Q: The target is a bacterial metal-binding protein.

Target sequence: MQNNSANCTCIKCGMILKNDDIGATKKLINRGATEFMCVPCLALHFCVDEELIRKKIEEYRAYGCSLFIADN

Starting binder: PDELREILARNGLAEEYEAMKPMLVQDNPYMPETYIDVVFLLVEHDDEPAKRGIRALILAMRYKMRVRRLSARDRRDFRRYIRIGQRKLAQ

Structure prediction before any mutation:
């Protein structure tokens, strides 16, 4: 199965993914993941508001987490 | 049969197991960090689905401490975040 982060789509809804979506999947599901979910689908997965996940992403970015590069 | 699945099912958390299975069953060096990050995510939410997720994570962390050889640091972290989750559930 090909893993191409430049052309990755959400395994749940098919939305074209950005870097923060990939980073959030790696952070919250599995650091070694080869399939990814967009942030809205991650929110549904955990039954939380999407804005909560976006807030956490910004906190991780502020702490220097390499999974989250500015300019998602 | 998957022992973690049976533990969660016995506690009424079969749906949470199936929803969170990719995260729960991982067996890699990043597993403790991921569990901790999800605890932090869920304790920020104040509704019943988040509390059910926290219960599932507490049981999973206890299971992993029993069946896996964790570093002293990871075991200490799991105990700490079990307490954090338990405090949230008591609210």
């Amino acid at each position: 199965m090909q893993n191409n982060s430049a052309n990755c789509t959400c395994i749940k809804c098919g939305m074209i993914l950005k870097n923060d979506d990939i980073g959030a999947t790696k952070k919250l599901i599995n650091r070694g993941a080869t399939e990814f979910m967009c942030v809205p689908c991650l929110a549904l997965h955990f039954c939380v508001d999407e804005e909560l996940i976006r807030k956490k992403i910004e906190e991780y970015r502020a702490y220097g987490c390499s999974l989250f590069i500015a300019d998602n | 049969p998957d022992e973690l699945r049976e533990i969660l099912a016995r506690n009424g958390l079969a749906e949470e197991y199936e929803a969170m299975k990719p995260m729960l069953v991982q067996d890699n060096p990043y597993m403790p960090e991921t569990y901790i990050d999800v605890v932090f995510l869920l304790v920020e939410h104040d509704d019943e689905p988040a509390k059910r997720g926290i219960r599932a994570l507490i049981l999973a962390m206890r299971y992993k401490m029993r069946v896996r050889r964790l570093s002293a640091r990871d075991r200490r972290d799991f105990r700490r975040y079990i307490r954090i989750g338990q405090r949230k559930l008591a609210q």

A: All structures and binding outcomes discussed here are computed predictions, not measurements.

Q: The binder's loop residue H45 rests against target V48, D49 and L52 and hydrogen-bonds to the D49 backbone. What does H45S do?

A: Predicted affinity increases greatly, making this the running best. Serine only grazes target C47 and V48. The histidine may have fitted awkwardly, though the contacts alone don't explain the gain.

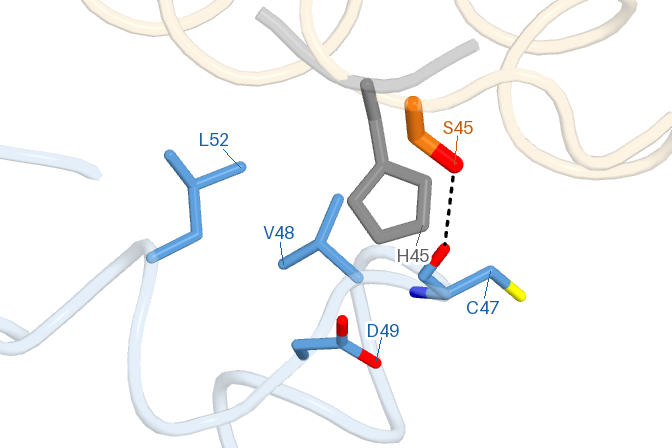
H45S near target C47, V48, D49 and L52, with the old side chain gray, the new one orange and target residues blue. Each close-up shows one of several predicted models, with close polar atoms joined by dashes; the text goes by what most predictions agree on, which may be fewer bonds.

Q: In binder helix 3, Y30 lies against target R31, and T34 against target L28 and I29. How does Y30D+T34I fare?

A: The pair is predicted to weaken binding. D30 still meets R31, and I34 adds target N30 and R31. Binder M20 reaches target F46, while binder Q26 stops packing against N30. Neither edit can be blamed from this variant alone.

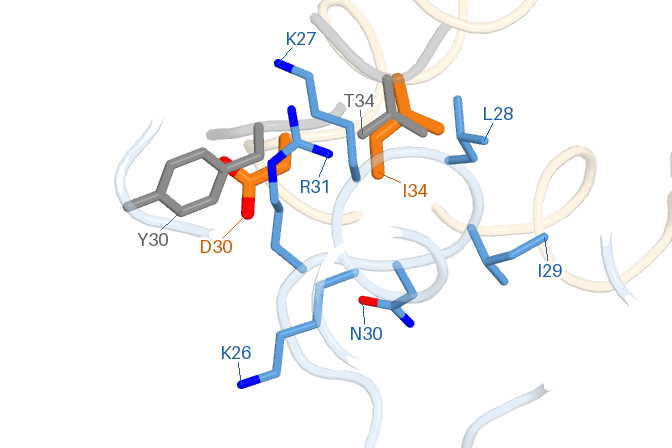
Y30D+T34I beside target residues K26 through R31.

Q: And T34Y, replacing that same threonine next to target L28 and I29?

A: The modelled interaction gets much weaker. Tyrosine trades those partners for target K27, N30 and R31, with a hydrogen bond to the R31 backbone. The ring is probably too large for the threonine's place.

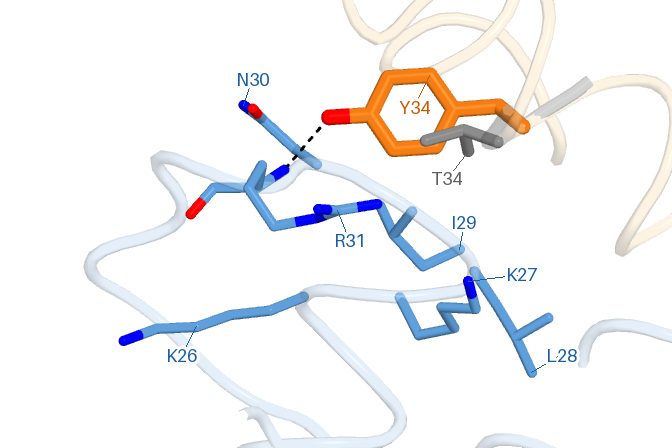
T34Y with target residues K26 through R31.

Q: What about Y30D alone, changing the residue that leans on target R31?

A: Predicted affinity holds about level, so the running best still carries only H45S. Aspartate keeps the contact. Binder T34 gains a hydrogen bond and D37 a salt bridge to R31, while binder E33 loses its bridge to target K27. This points to T34I as the likely liability in the earlier pair.

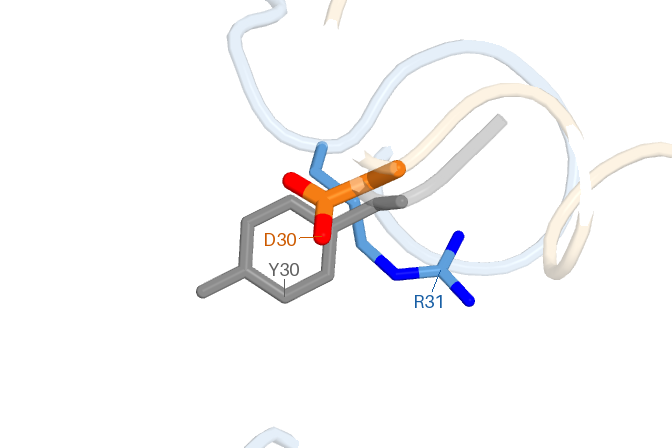
Y30D next to target R31.

Q: Binder V38, in helix 3, sits against target L28 and F46. What happens with V38Y?

A: Predicted affinity decreases sharply, and the binder cannot be placed reliably. There are no new contacts to interpret, but tyrosine plausibly overfills a hydrophobic space suited to valine.

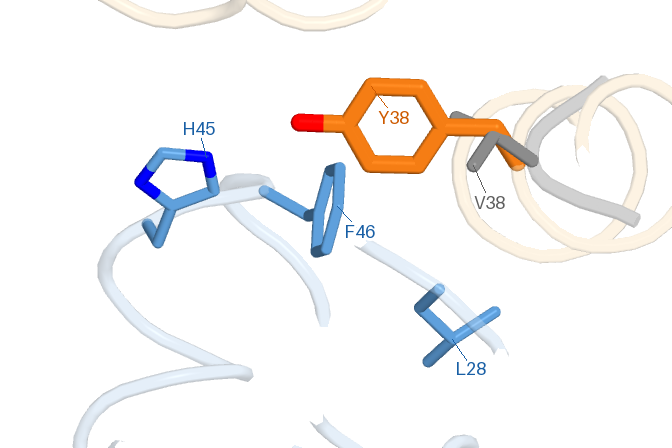
V38Y overlaid on the earlier pose, with target L28, H45 and F46.

Q: M20, in binder helix 2, has no consistent partner in the running best. What comes of M20H?

A: It is predicted to strengthen binding and joins H45S in the running best. H20 nestles against target H45 and F46 and hydrogen-bonds to that H45. A compact ring with polar nitrogens seems to offer a fit that flexible methionine lacks.

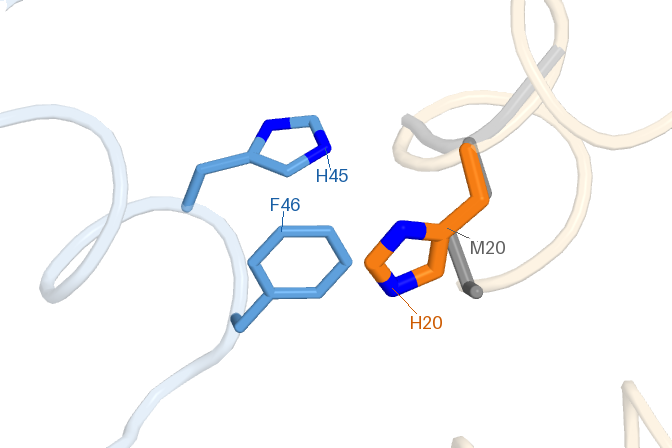
M20H beside target H45 and F46.

Q: H20V+Q26Y changes that histidine and the binder's loop residue Q26, which touches target N30 and hydrogen-bonds to the backbone of target I29. What is the result?

A: The modelled interaction becomes far weaker. Neither new residue keeps a steady contact. Binder M23 leaves target I29, binder E33 loses salt bridges to target K27 and R31, and binder D47 approaches the like-charged target D49. Losing both hydrogen-bonding side chains probably matters, though their shares can't be separated.

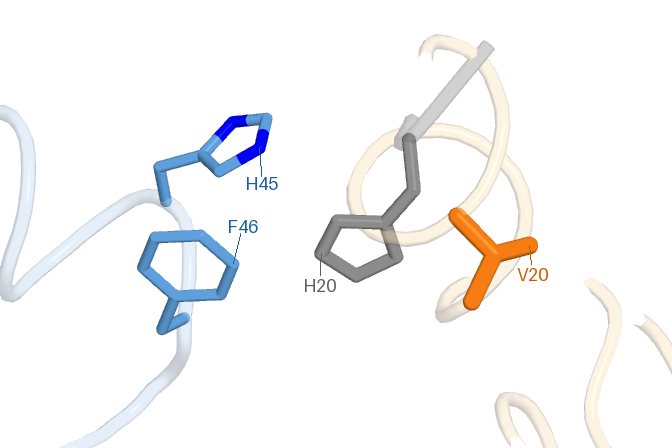
H20V with target H45 and F46.

Q: Binder M23, also in helix 2, packs against target I29. How does M23L compare?

A: Predicted affinity decreases. Leucine only brushes I29. Binder H20 loses its hold on target H45, and binder N28 its hydrogen bond to target N30, although binder A19 gains a backbone hydrogen bond to that H45. Methionine's longer, unbranched chain may seat this region better.

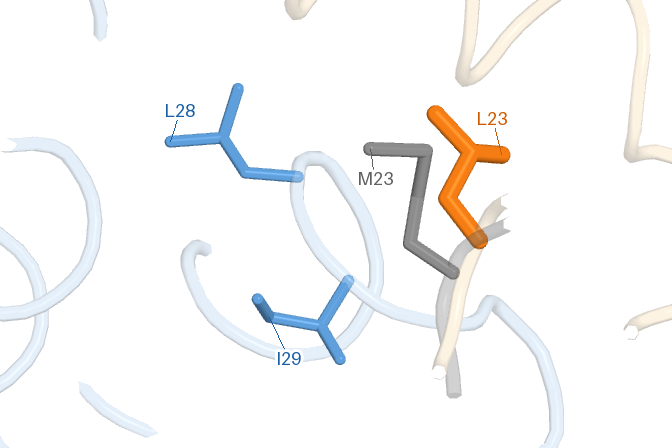
M23L near target L28 and I29.

Q: D37, in binder helix 3, touches target K27 and Y60 and forms a salt bridge with the lysine. What does D37H give?

A: It is predicted to weaken binding greatly. Histidine touches both residues and hydrogen-bonds to Y60, but the salt bridge is gone, as is the one from binder E33 to target R31. Negative charge appears to count for more here than contact alone.

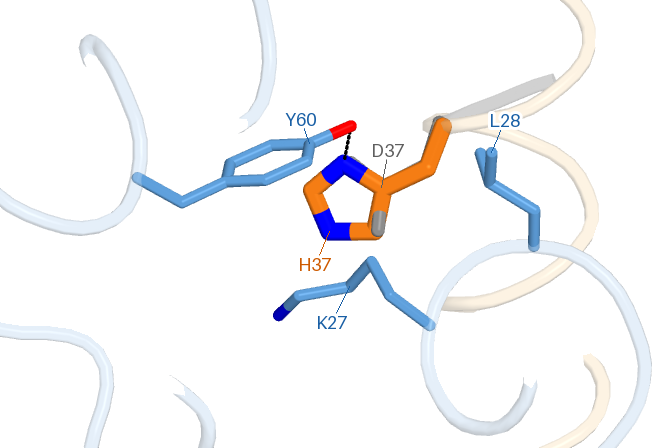
D37H among target K27, L28 and Y60.

Q: Binder A19 in helix 2 skims target H45, while E44 in helix 3 meets target L52 and pairs with target K55 and K56. What about A19S+E44R?

A: Predicted affinity falls steeply. Neither replacement finds a stable partner. Binder E33 loses its bridge to target R31, and binder D37 its packing against target K27. Arginine is probably repelled by the lysines, but A19S may contribute too.

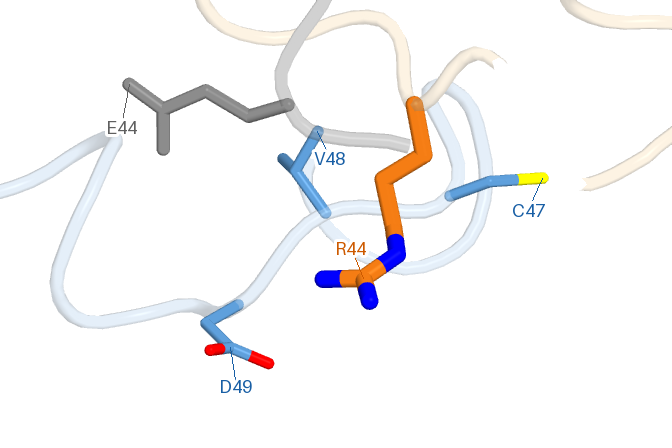
E44R with target C47, V48 and D49, the old binder superimposed on the new pose.

Q: The binder's loop residue D47 lightly touches target C47, and G53 in helix 4 has no regular contact. How does D47S+G53I do?

A: The modelled interaction gets stronger, and both edits enter the running best. S47 hydrogen-bonds to the C47 backbone, I53 presses on target F46, and binder S45 settles against target V48. Covering the aromatic ring could help, as could removing a negative charge near target D49, so neither edit gets sole credit.

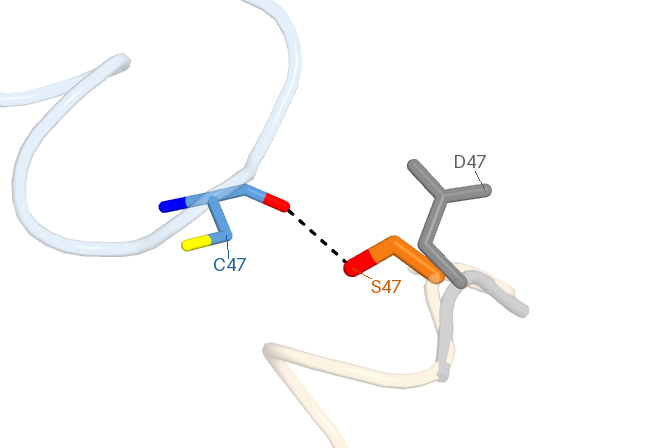
D47S beside target C47.

Q: Binder E33, in helix 3, makes a salt bridge with target K27. What follows from E33F?

A: Predicted binding is essentially unchanged, and the running best stays. Phenylalanine makes no lasting contact, which suggests this bridge is dispensable.

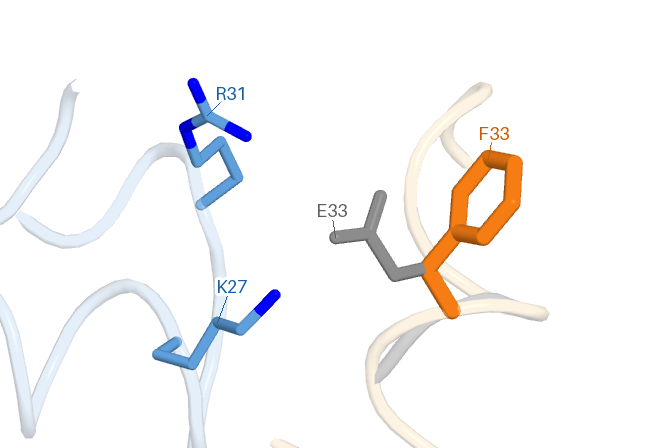
E33F near target K27 and R31.

Q: Binder E44 touches target L52 and bridges to K55 and K56, but also lies near the target's like-charged E59. What does E44L do?

A: A large decrease in predicted affinity follows, with no dependable pose. Leucine could in principle pack against L52, but it cannot pair with lysines. As with the variant containing E44R, losing the acid is the likely cause.

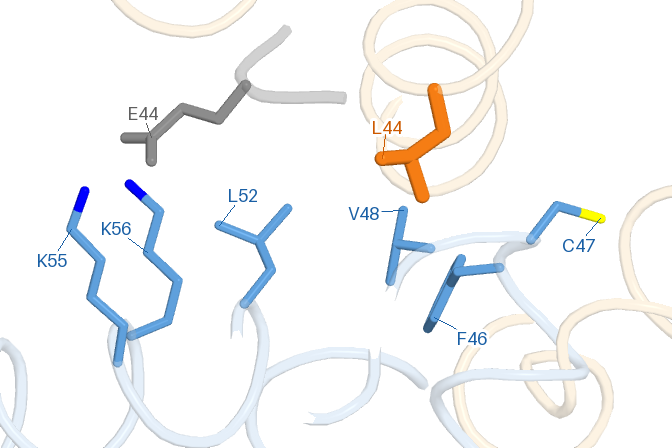
E44L placed on the earlier pose, with target residues including L52, K55 and K56.

Q: Binder L42 in helix 3 contacts target F46, and S45 in the following loop contacts target V48. And L42V+S45L?

A: Together they are predicted to weaken binding severely, and the binder's placement becomes uncertain. Valine may fall short of F46, or leucine may crowd a spot where serine outperformed histidine. The effects can't be told apart.

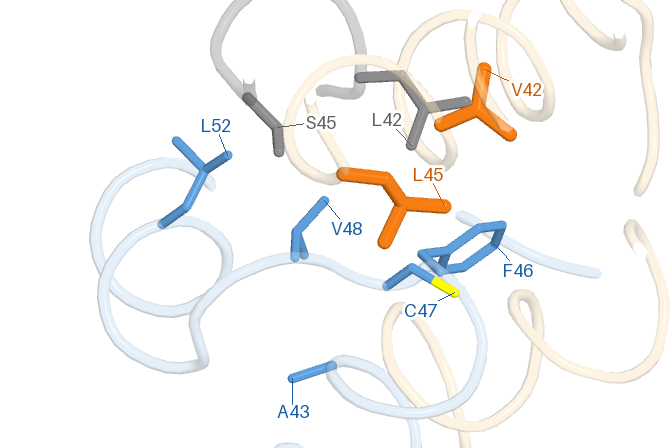
L42V+S45L mapped onto the earlier pose, with target A43, F46, C47, V48 and L52.

Q: E33D shortens the binder's acid that pairs with target K27. How does that turn out?

A: The modelled interaction weakens. D33 has no steady partner, and binder N28 loses its hydrogen bond to target N30. Since phenylalanine gave up the same salt bridge without cost, aspartate's lower helix propensity may be the better explanation.

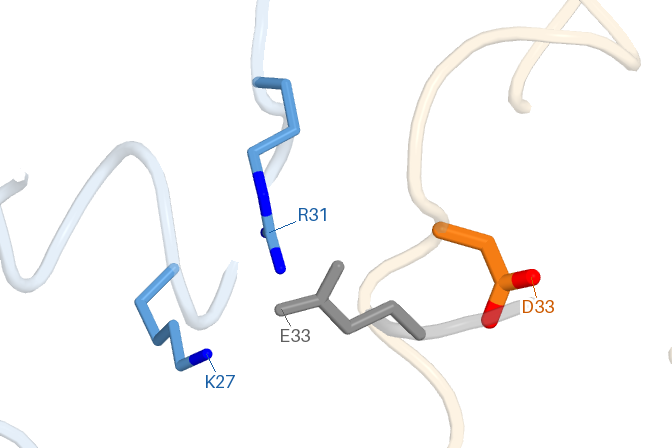
E33D alongside target K27 and R31.

Q: F40, in binder helix 3, makes glancing contact with target K56. What about F40W?

A: Predicted affinity stays about the same, and the edit is not kept. Tryptophan also just skims K56, probably lying at the interface's edge. Added packing of binder D37 with target Y60, and binder L41 with target V48, brings no clear benefit.

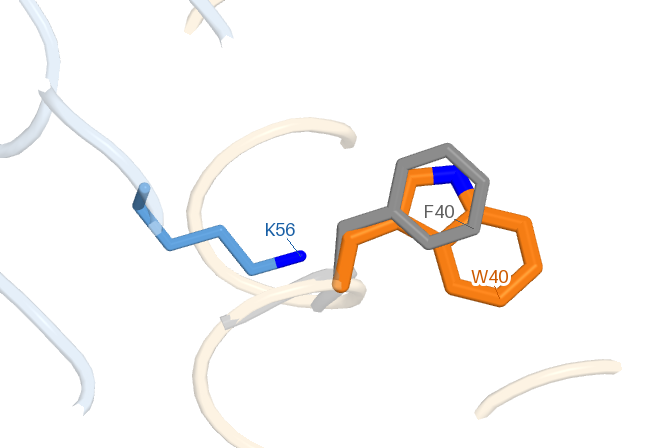
F40W next to target K56.

Q: Which design is best overall?

A: It is H45S+M20H+D47S+G53I, with far higher predicted affinity than the start.

Its sequence: PDELREILARNGLAEEYEAHKPMLVQDNPYMPETYIDVVFLLVESDSEPAKRIIRALILAMRYKMRVRRLSARDRRDFRRYIRIGQRKLAQ

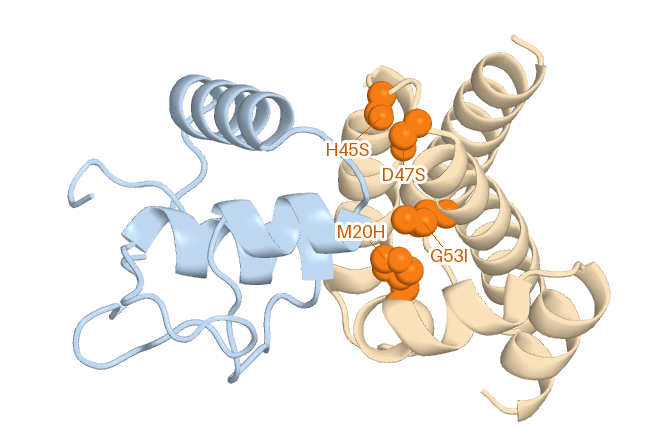
The final complex, with the target pale blue, the binder pale orange and side chains that differ from the start as orange spheres.

Q: What does this target want from a binder?

A: The predictions favor hydrophobic cover for target F46, supplied by binder V38, L41, L42 and I53, with H20 adding a ring that also hydrogen-bonds to target H45. Around target L28 to N30, they favor the binder's long M23 and compact T34, plus hydrogen bonds from Q26 and N28. Acids at binder positions 37 and 44 match target K27 and the K55 and K56 pair, while small serines at 45 and 47 suit the target loop at C47 and V48.

Binder positions 30 and 40 look more tolerant, and 33 accepts phenylalanine but does worse with aspartate. The predictions disfavor bulky rings at 34 or 38, leucine at 23, and giving up the negative charge at 37 or 44.